Fitting a minibinder to a hemerythrin-like protein

The surface we are looking at is a stretch of neighbouring helices on a hemerythrin-like domain-containing protein from Nitrosomonadales, where hydrophobic side chains lie between charged and polar ones. A 66-residue minibinder covered it with two helices of its own.

Here is the target: MRKLSAIEHRLIEDEHARLDQLLQDLREACCNFGSVKDCQGCGREKIASCQGRLNSFAYDFLDFVIQHFRNEEKIMAGASRTQDSNEYFRLHQKEHARLLKEMESLMQELLAMSKQGHTAVAIREFHYRVAELFGEHTRTFDDPFISRPHSGKE

And the starting binder: DIERHRRRNRRRIRRVRRQIRRTERRIAAGEDSGRIRLTLAIQRIELAMYKIVREMIEAEYREARQ

Predicted complex (target, then binder):
Amino acid sequence: MRKLSAIEHRLIEDEHARLDQLLQDLREACCNFGSVKDCQGCGREKIASCQGRLNSFAYDFLDFVIQHFRNEEKIMAGASRTQDSNEYFRLHQKEHARLLKEMESLMQELLAMSKQGHTAVAIREFHYRVAELFGEHTRTFDDPFISRPHSGKE
Amino acid sequence: DIERHRRRNRRRIRRVRRQIRRTERRIAAGEDSGRIRLTLAIQRIELAMYKIVREMIEAEYREARQ
Repeated sequence: MRKLSAIEHRLIEDEHARLDQLLQDLREACCNFGSVKDCQGCGREKIASCQGRLNSFAYDFLDFVIQHFRNEEKIMAGASRTQDSNEYFRLHQKEHARLLKEMESLMQELLAMSKQGHTAVAIREFHYRVAELFGEHTRTFDDPFISRPHSGKE
Repeated sequence: DIERHRRRNRRRIRRVRRQIRRTERRIAAGEDSGRIRLTLAIQRIELAMYKIVREMIEAEYREARQ
């Protein structure tokens, strides 16, 4: 696989930074984020506001994730033009499918929690689960493709 | 706002459905490989996720009108 261009590298890094900003915005939506309280101490108006912010985050996050994975796959397909493109592209595409299935389940949990009024729990769970899933994906798949030198050192 | 999310979601569903149809036609035309079938599986997951988002948007809409 060829080394990524400076433009491709910057695009991926900018998308990872945007994910970090989305997660920070979600964390800031709940004043009880760092505690074990659900929505204790919050009035109905605050809870409704937090629910709206959680929903907006979920809508933006899902669209971001799908576009991000498409962008990565497009870059990898362009770098792997041989007939048997490479095992790395196929492994990365399988990883994206796995992550999307996990996010599908997480979104269904979020919908259920939102219906039940457990907004602070939903915010904490979504934040930590997403950060864990993407951190592991980035470290395992994205960083090796972004940062490694050419495989052909000769 | 919620109406922006609703419009974007509708566009995404239409786009993904077109992509699924294109991928299905490629398989029917003989481009049947593990890579293309994985692409189709991913597209179907994307559609399911956008449908979940559609449910969330409609639920928020109902609560806002109460």

Nothing was measured at the bench; every structure and every effect on binding was computed. A script made each mutant from the best design so far, which I will call the incumbent. Replacements were always in the binder, and the partners I name for them belong to the target.

1. We begin with L38P and V53W. Binder L38 had rested against target Q93 and K94, and V53 against Y59 and L62. Relative to the incumbent, the pair was predicted to be very detrimental to binding. No reliable bound arrangement emerged. Proline may have disrupted the second helix, or tryptophan may have crowded a space suited to valine.

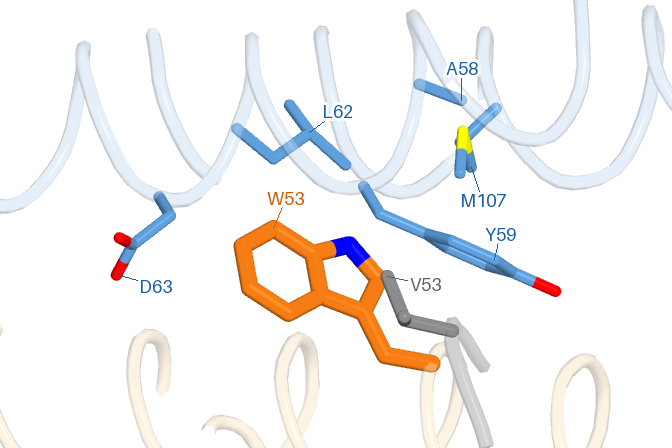
V53W near target Y59 and L62, with the old side chain gray, the new one orange and target residues blue. These views use one predicted model apiece and draw its polar contacts as dashes; some don't hold up in repeat predictions, and the text doesn't count them.

2. Next came I42M and E46D. I42 had touched target Q93 and A97, while E46 lay against I66 and formed a salt bridge with R70. According to the prediction, these made the binder much worse at holding the target. Its placement became uncertain. Aspartate keeps glutamate's charge but is a carbon shorter, so lost reach was one possible cause.

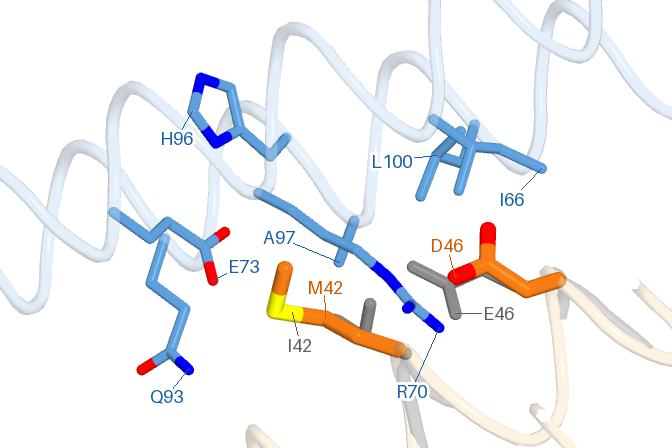
I42M and E46D overlaid on the earlier pose, near target I66, R70, Q93 and A97.

3. R12M, I42L and I57H changed the binder's salt bridge to target D63, its contact with Q93 and A97, and its packing against Y59, respectively. The mutant's predicted grip was far looser than before. There was no trustworthy complex to inspect, so the cause remained open.

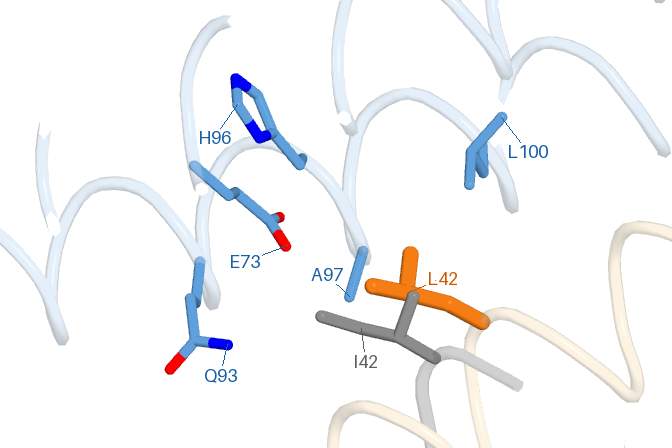
I42L near target Q93, A97 and L100.

4. L38F and E60D altered opposite ends of the second helix, where L38 met target Q93 and K94, and E60 hydrogen-bonded to N55 and Y59. The modelled interface was much less stable afterwards. The binder found no convincing position, perhaps because the ring fitted poorly or the shorter acid fell short of its partners.

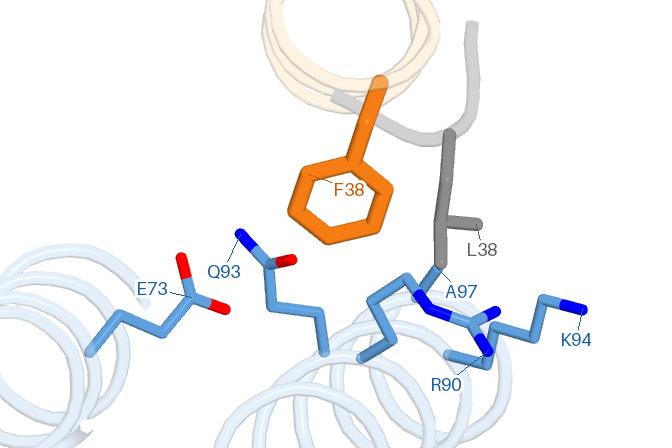
L38F near target R90, Q93 and K94.

5. Now consider I42V and I45Q. The first isoleucine had contacted target Q93 and A97, the second L100 and K101. The computed verdict was beneficial, and this mutant became the incumbent. V42 only grazed its neighbours, while Q45 kept the old packing and added a hydrogen bond to target E104. Binder R15 also gained one to target Q67. Glutamine plausibly suited this border between hydrophobic and charged surface, although neither replacement was tried alone.

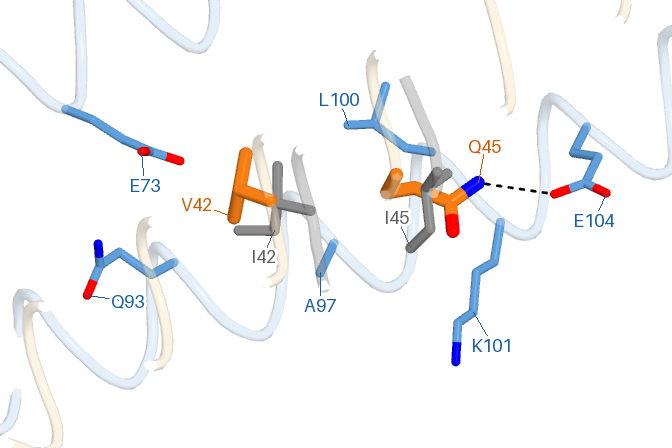
I45Q and I42V near target A97, L100, K101 and E104.

6. R35S, Q45F and E46D followed. R35 had engaged target N86 and F89, Q45 had met L100, K101 and E104, and E46 had met I66 and R70. Compared with the incumbent, this set was expected to harm binding severely. No dependable pose was found. Phenylalanine could not supply the bond to E104, and the two shorter side chains may have lost their partners.

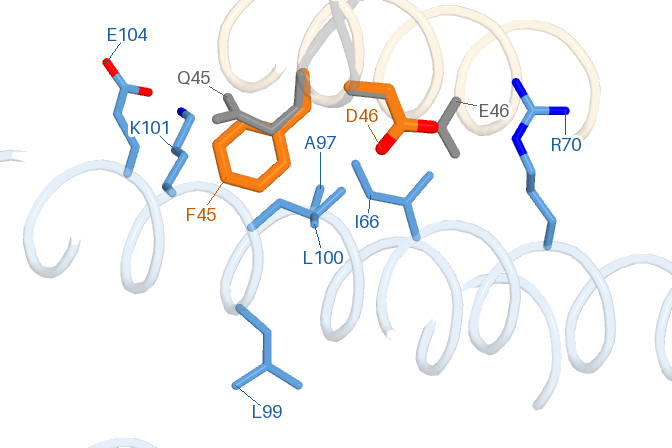
Q45F and E46D overlaid on the earlier pose, near target I66, R70, L100 and E104.

7. R12Y and R15H changed the first helix. R12 had paired with target D63, and R15 had bonded to Q67 while sitting near the similarly charged R70. The prediction made this binder much worse at holding the target. Y12 leaned on D63, H15 only brushed R70, and binder R8 lost its packing against D63. Any relief from charge repulsion was apparently outweighed, possibly by the lost polar contacts.

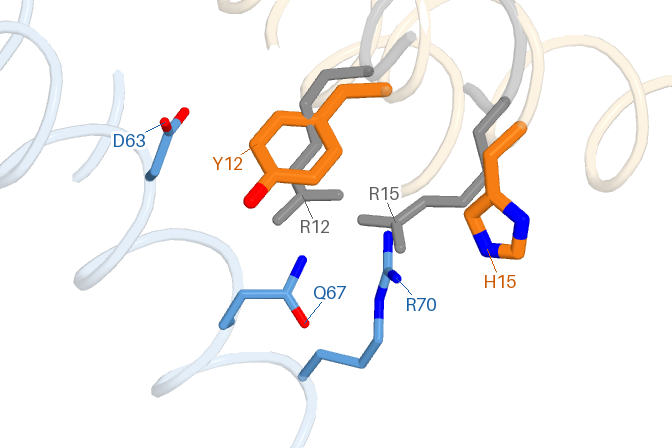
R12Y and R15H near target D63, Q67 and R70.

8. Then came H5Y, Y50W and I57L. H5 had bonded to target S56 and touched Y59; Y50 had bonded to D63 and Q67 and touched I66; I57 had rested on Y59. The predicted grip was tighter than before, and all three were carried forward. The binder shifted, with Y5 lying against S56, Y59 and D60 and hydrogen-bonding to D60. W50 covered Y59, L62 and D63, while L57 merely skimmed N55. Larger aromatic rings around target Y59 may have more than repaid the lost polar contacts, which included binder R8's salt bridge to D60.

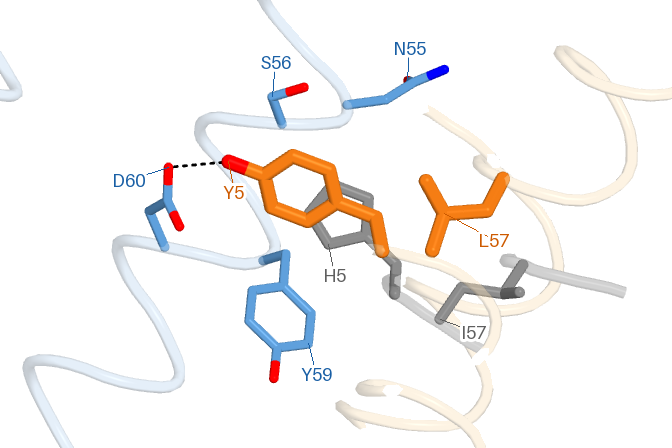
H5Y and I57L near target N55, S56, Y59 and D60.

9. R8H, R12D and E46D replaced residues that had met target Y59, D63 and I66, respectively. The interface was computed to be far less stable. No clear docking arrangement remained. Putting an acid where arginine had paired with D63 could have turned attraction into repulsion, though the other replacements may have contributed.

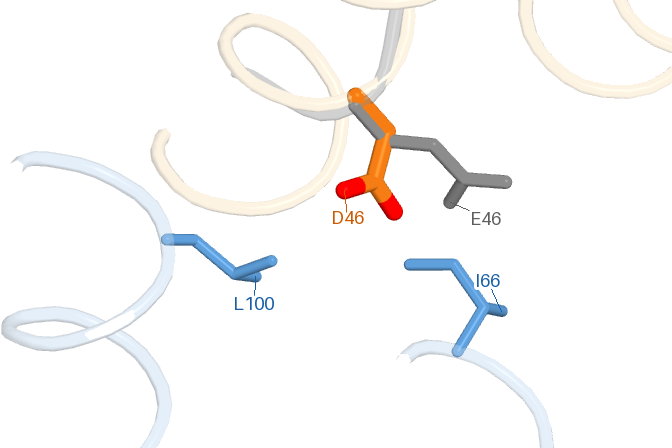
E46D overlaid on the earlier pose, near target I66 and L100.

10. Take N9R and L57H. Binder N9 had sat against target Y59, and L57 had lightly touched N55. The predicted verdict was strongly detrimental. The binder moved, leaving R9 without a lasting partner and H57 grazing target R90, at the other end of the site. That suggested the earlier arrangement could not accommodate one or both new side chains.

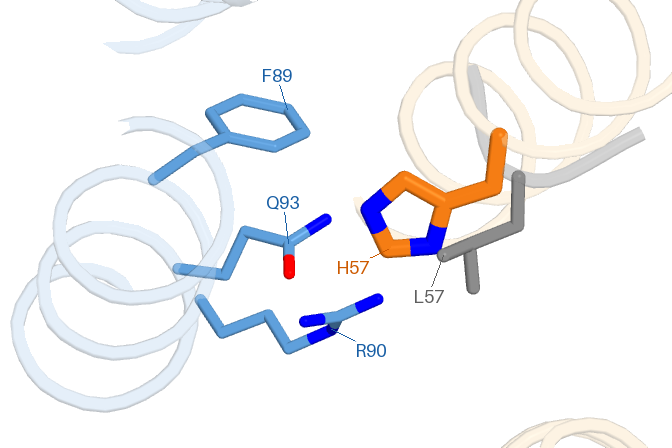
L57H near target F89, R90 and Q93, with the old binder overlaid on the new pose.

11. R12N, L38R and M56A came together. R12 had formed the salt bridge to target D63, L38 had touched Q93, and M56 had lain against N55 and A58. Relative to the incumbent, they were predicted to benefit binding, and this mutant took its place. N12 hydrogen-bonded to Y59, R38 stretched along R90, Q93 and K94 and bonded to Q93, and A56 kept a backbone bond to N55. Binder R35 and T39 also gained bonds to Q93, and Q45 regained its bond to E104. This network may have outweighed the lost salt bridge, some lost packing and the nearby positive charge of R90.

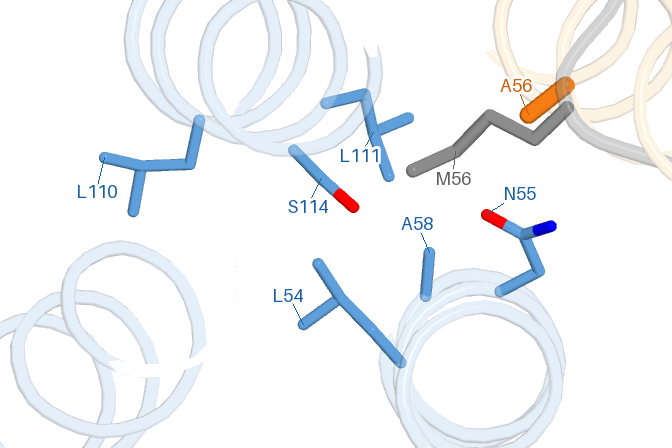
M56A near target N55, A58 and L111.

12. Next were R35T and A56Y. R35 had touched target F89 and made a backbone hydrogen bond with Q93, and A56 had made one with N55. According to the prediction, the binder became far worse at holding the target. It could not be placed with confidence. Threonine may have lacked reach, or tyrosine may have been too bulky beside N55.

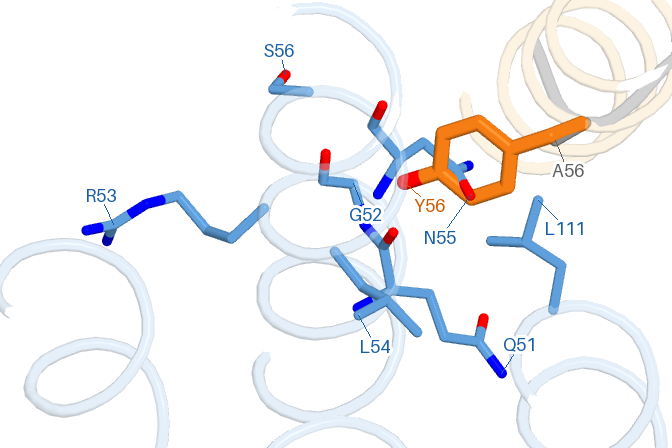
A56Y overlaid on the earlier pose, near target G52, N55 and L111.

13. R15E, E46S and A56V changed residues lying near target R70, against I66 and bonded to N55, respectively. The modelled grip was much looser than before. No credible complex emerged, although an acid near R70 might seem attractive. Serine may have given up the I66 packing, and valine generally suits helices less well than alanine.

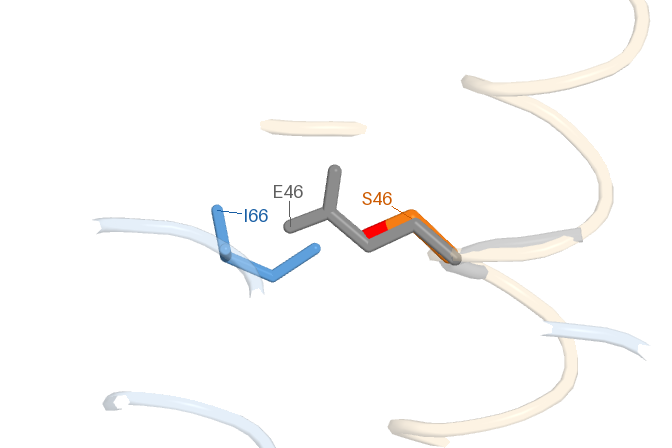
E46S overlaid on the earlier pose, beside target I66.

14. Now R35L, Q45K and W50L. R35 had contacted target F89 and Q93, Q45 had bonded to E104 beside L100 and K101, and W50 had covered Y59, L62 and D63. The resulting interface was predicted to be much less stable. Its geometry was unresolved, but lysine might have been repelled by K101, and leucine offered less surface than tryptophan.

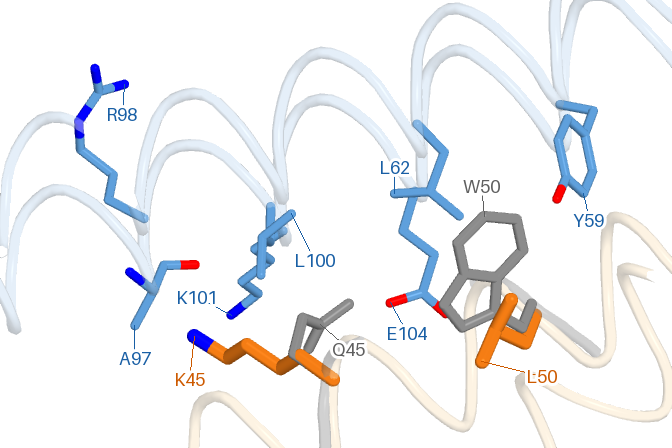
Q45K and W50L overlaid on the earlier pose, near target Y59, L62, K101 and E104.

15. R38E, W50L and E60Q altered the arginine bonded to target Q93, the ring against Y59, L62 and D63, and the acid bonded to N55. The computed verdict was heavily detrimental. Yet E38 formed a salt bridge with R90, binder E46 formed one with R70, and Q60 bonded to Y59. L50 touched only L62 and I66, and binder M49 lost target M107. Perhaps the new charge pairs could not make up for the lost central packing.

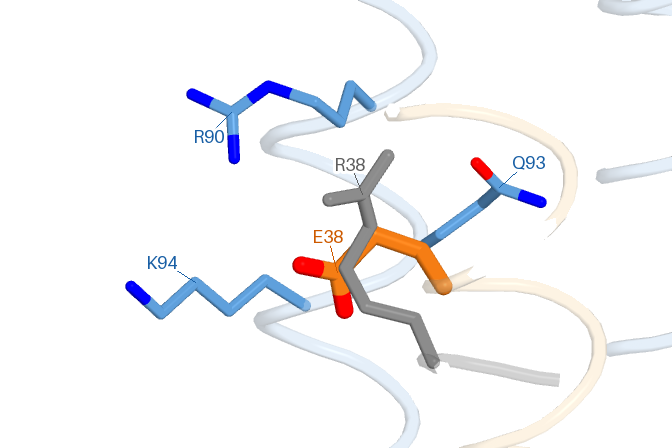
R38E near target R90, Q93 and K94.

16. Then came R38K, Q45H and A59G. R38 had spanned target R90, Q93 and K94, Q45 had met L100, K101 and E104, and binder A59 had scarcely reached K115. The set was predicted to be about neutral for binding, so the incumbent stayed. K38 retained only K94 and G59 had no steady partner, but H45 reproduced glutamine's packing and its bond to E104. That mimicry, with some new packing nearby, may have offset the losses.

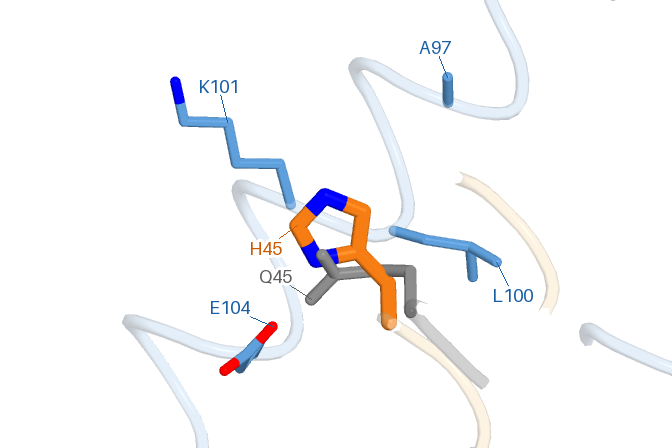
Q45H near target L100, K101 and E104.

17. E46Q, A59G and E60D changed the packing against target I66, the glancing contact with K115 and the bond to N55. By the prediction, the binder held the target far less well. Q46 still touched I66, G59 had no regular contact, and D60 only brushed G52 and N55. Binder R35 and R38 also lost their bonds to Q93, so weaker anchoring at both ends was a plausible cause.

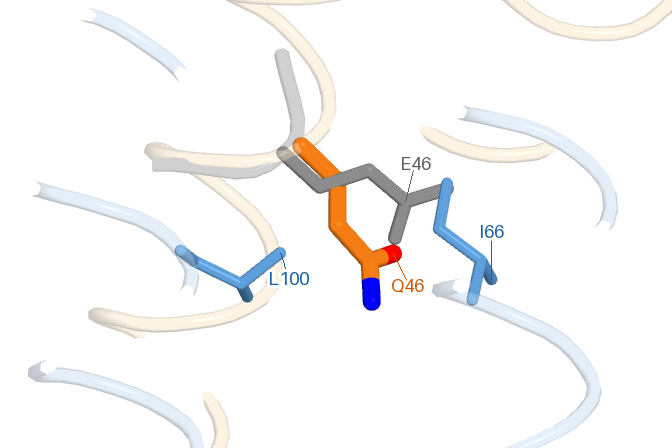
E46Q near target I66 and L100.

18. R8K, Q45E and E46G replaced the arginine against target Y59, the glutamine bonded to E104 and the glutamate against I66. The expected grip was far looser than before. The model settled on no reliable pose. E45 may have repelled target E104, while glycine removed a side chain and may have loosened the helix.

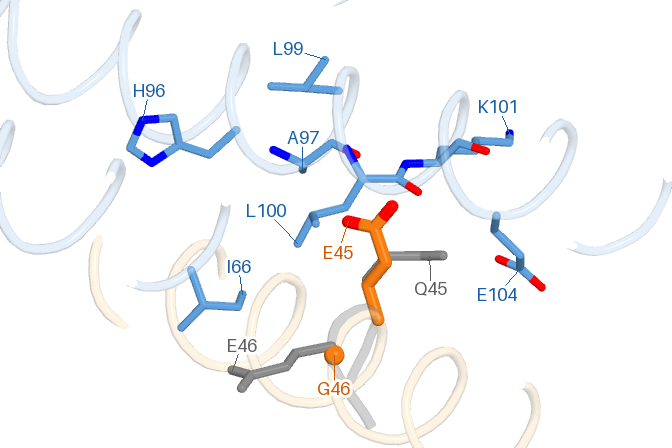
Q45E and E46G overlaid on the earlier pose, near target I66, L100, K101 and E104.

The best design overall was mutant 11, predicted to bind far better than the start. It carried H5Y, R12N, L38R, I42V, I45Q, Y50W, M56A and I57L.

Its sequence was: DIERYRRRNRRNIRRVRRQIRRTERRIAAGEDSGRIRRTLAVQRQELAMWKIVREALEAEYREARQ

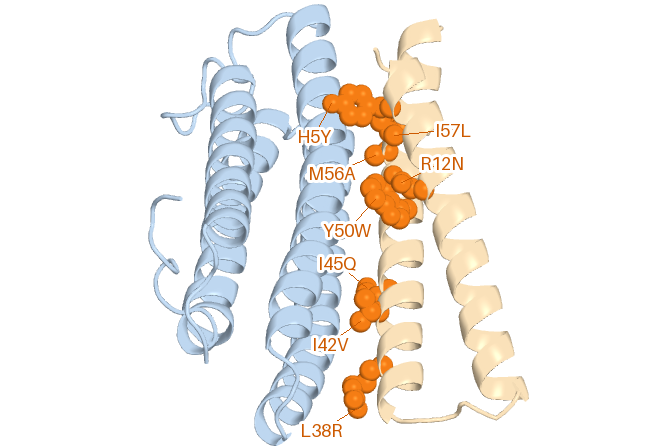
The whole final complex, with the target pale blue, the binder pale orange and side chains that differ from the start as orange spheres.

So what did this target want? Replacements always came in groups, so individual preferences are inferences. The predictions favored aromatic side chains at binder positions 5 and 50, which surrounded target Y59 together with binder R8, N9, N12 and V53. Hydrophobic M49, never replaced, lay against target L62, L100, M103 and M107. Beside it, the favored design had a small valine at 42 and an uncharged hydrogen-bond donor at 45, facing target E104. At the ends, the predictions favored long arginines at 35 and 38 around target Q93, and a small residue at 56 with a full-length glutamate at 60 beside target N55.

They disfavored every mutant that replaced binder E46 or R35, shortened E60 or reduced W50 to leucine, as well as those with a charge at 45 or a proline in the second helix. Extra salt bridges were no guarantee of better predicted binding; close central packing with hydrogen bonds at the edges was the better guide.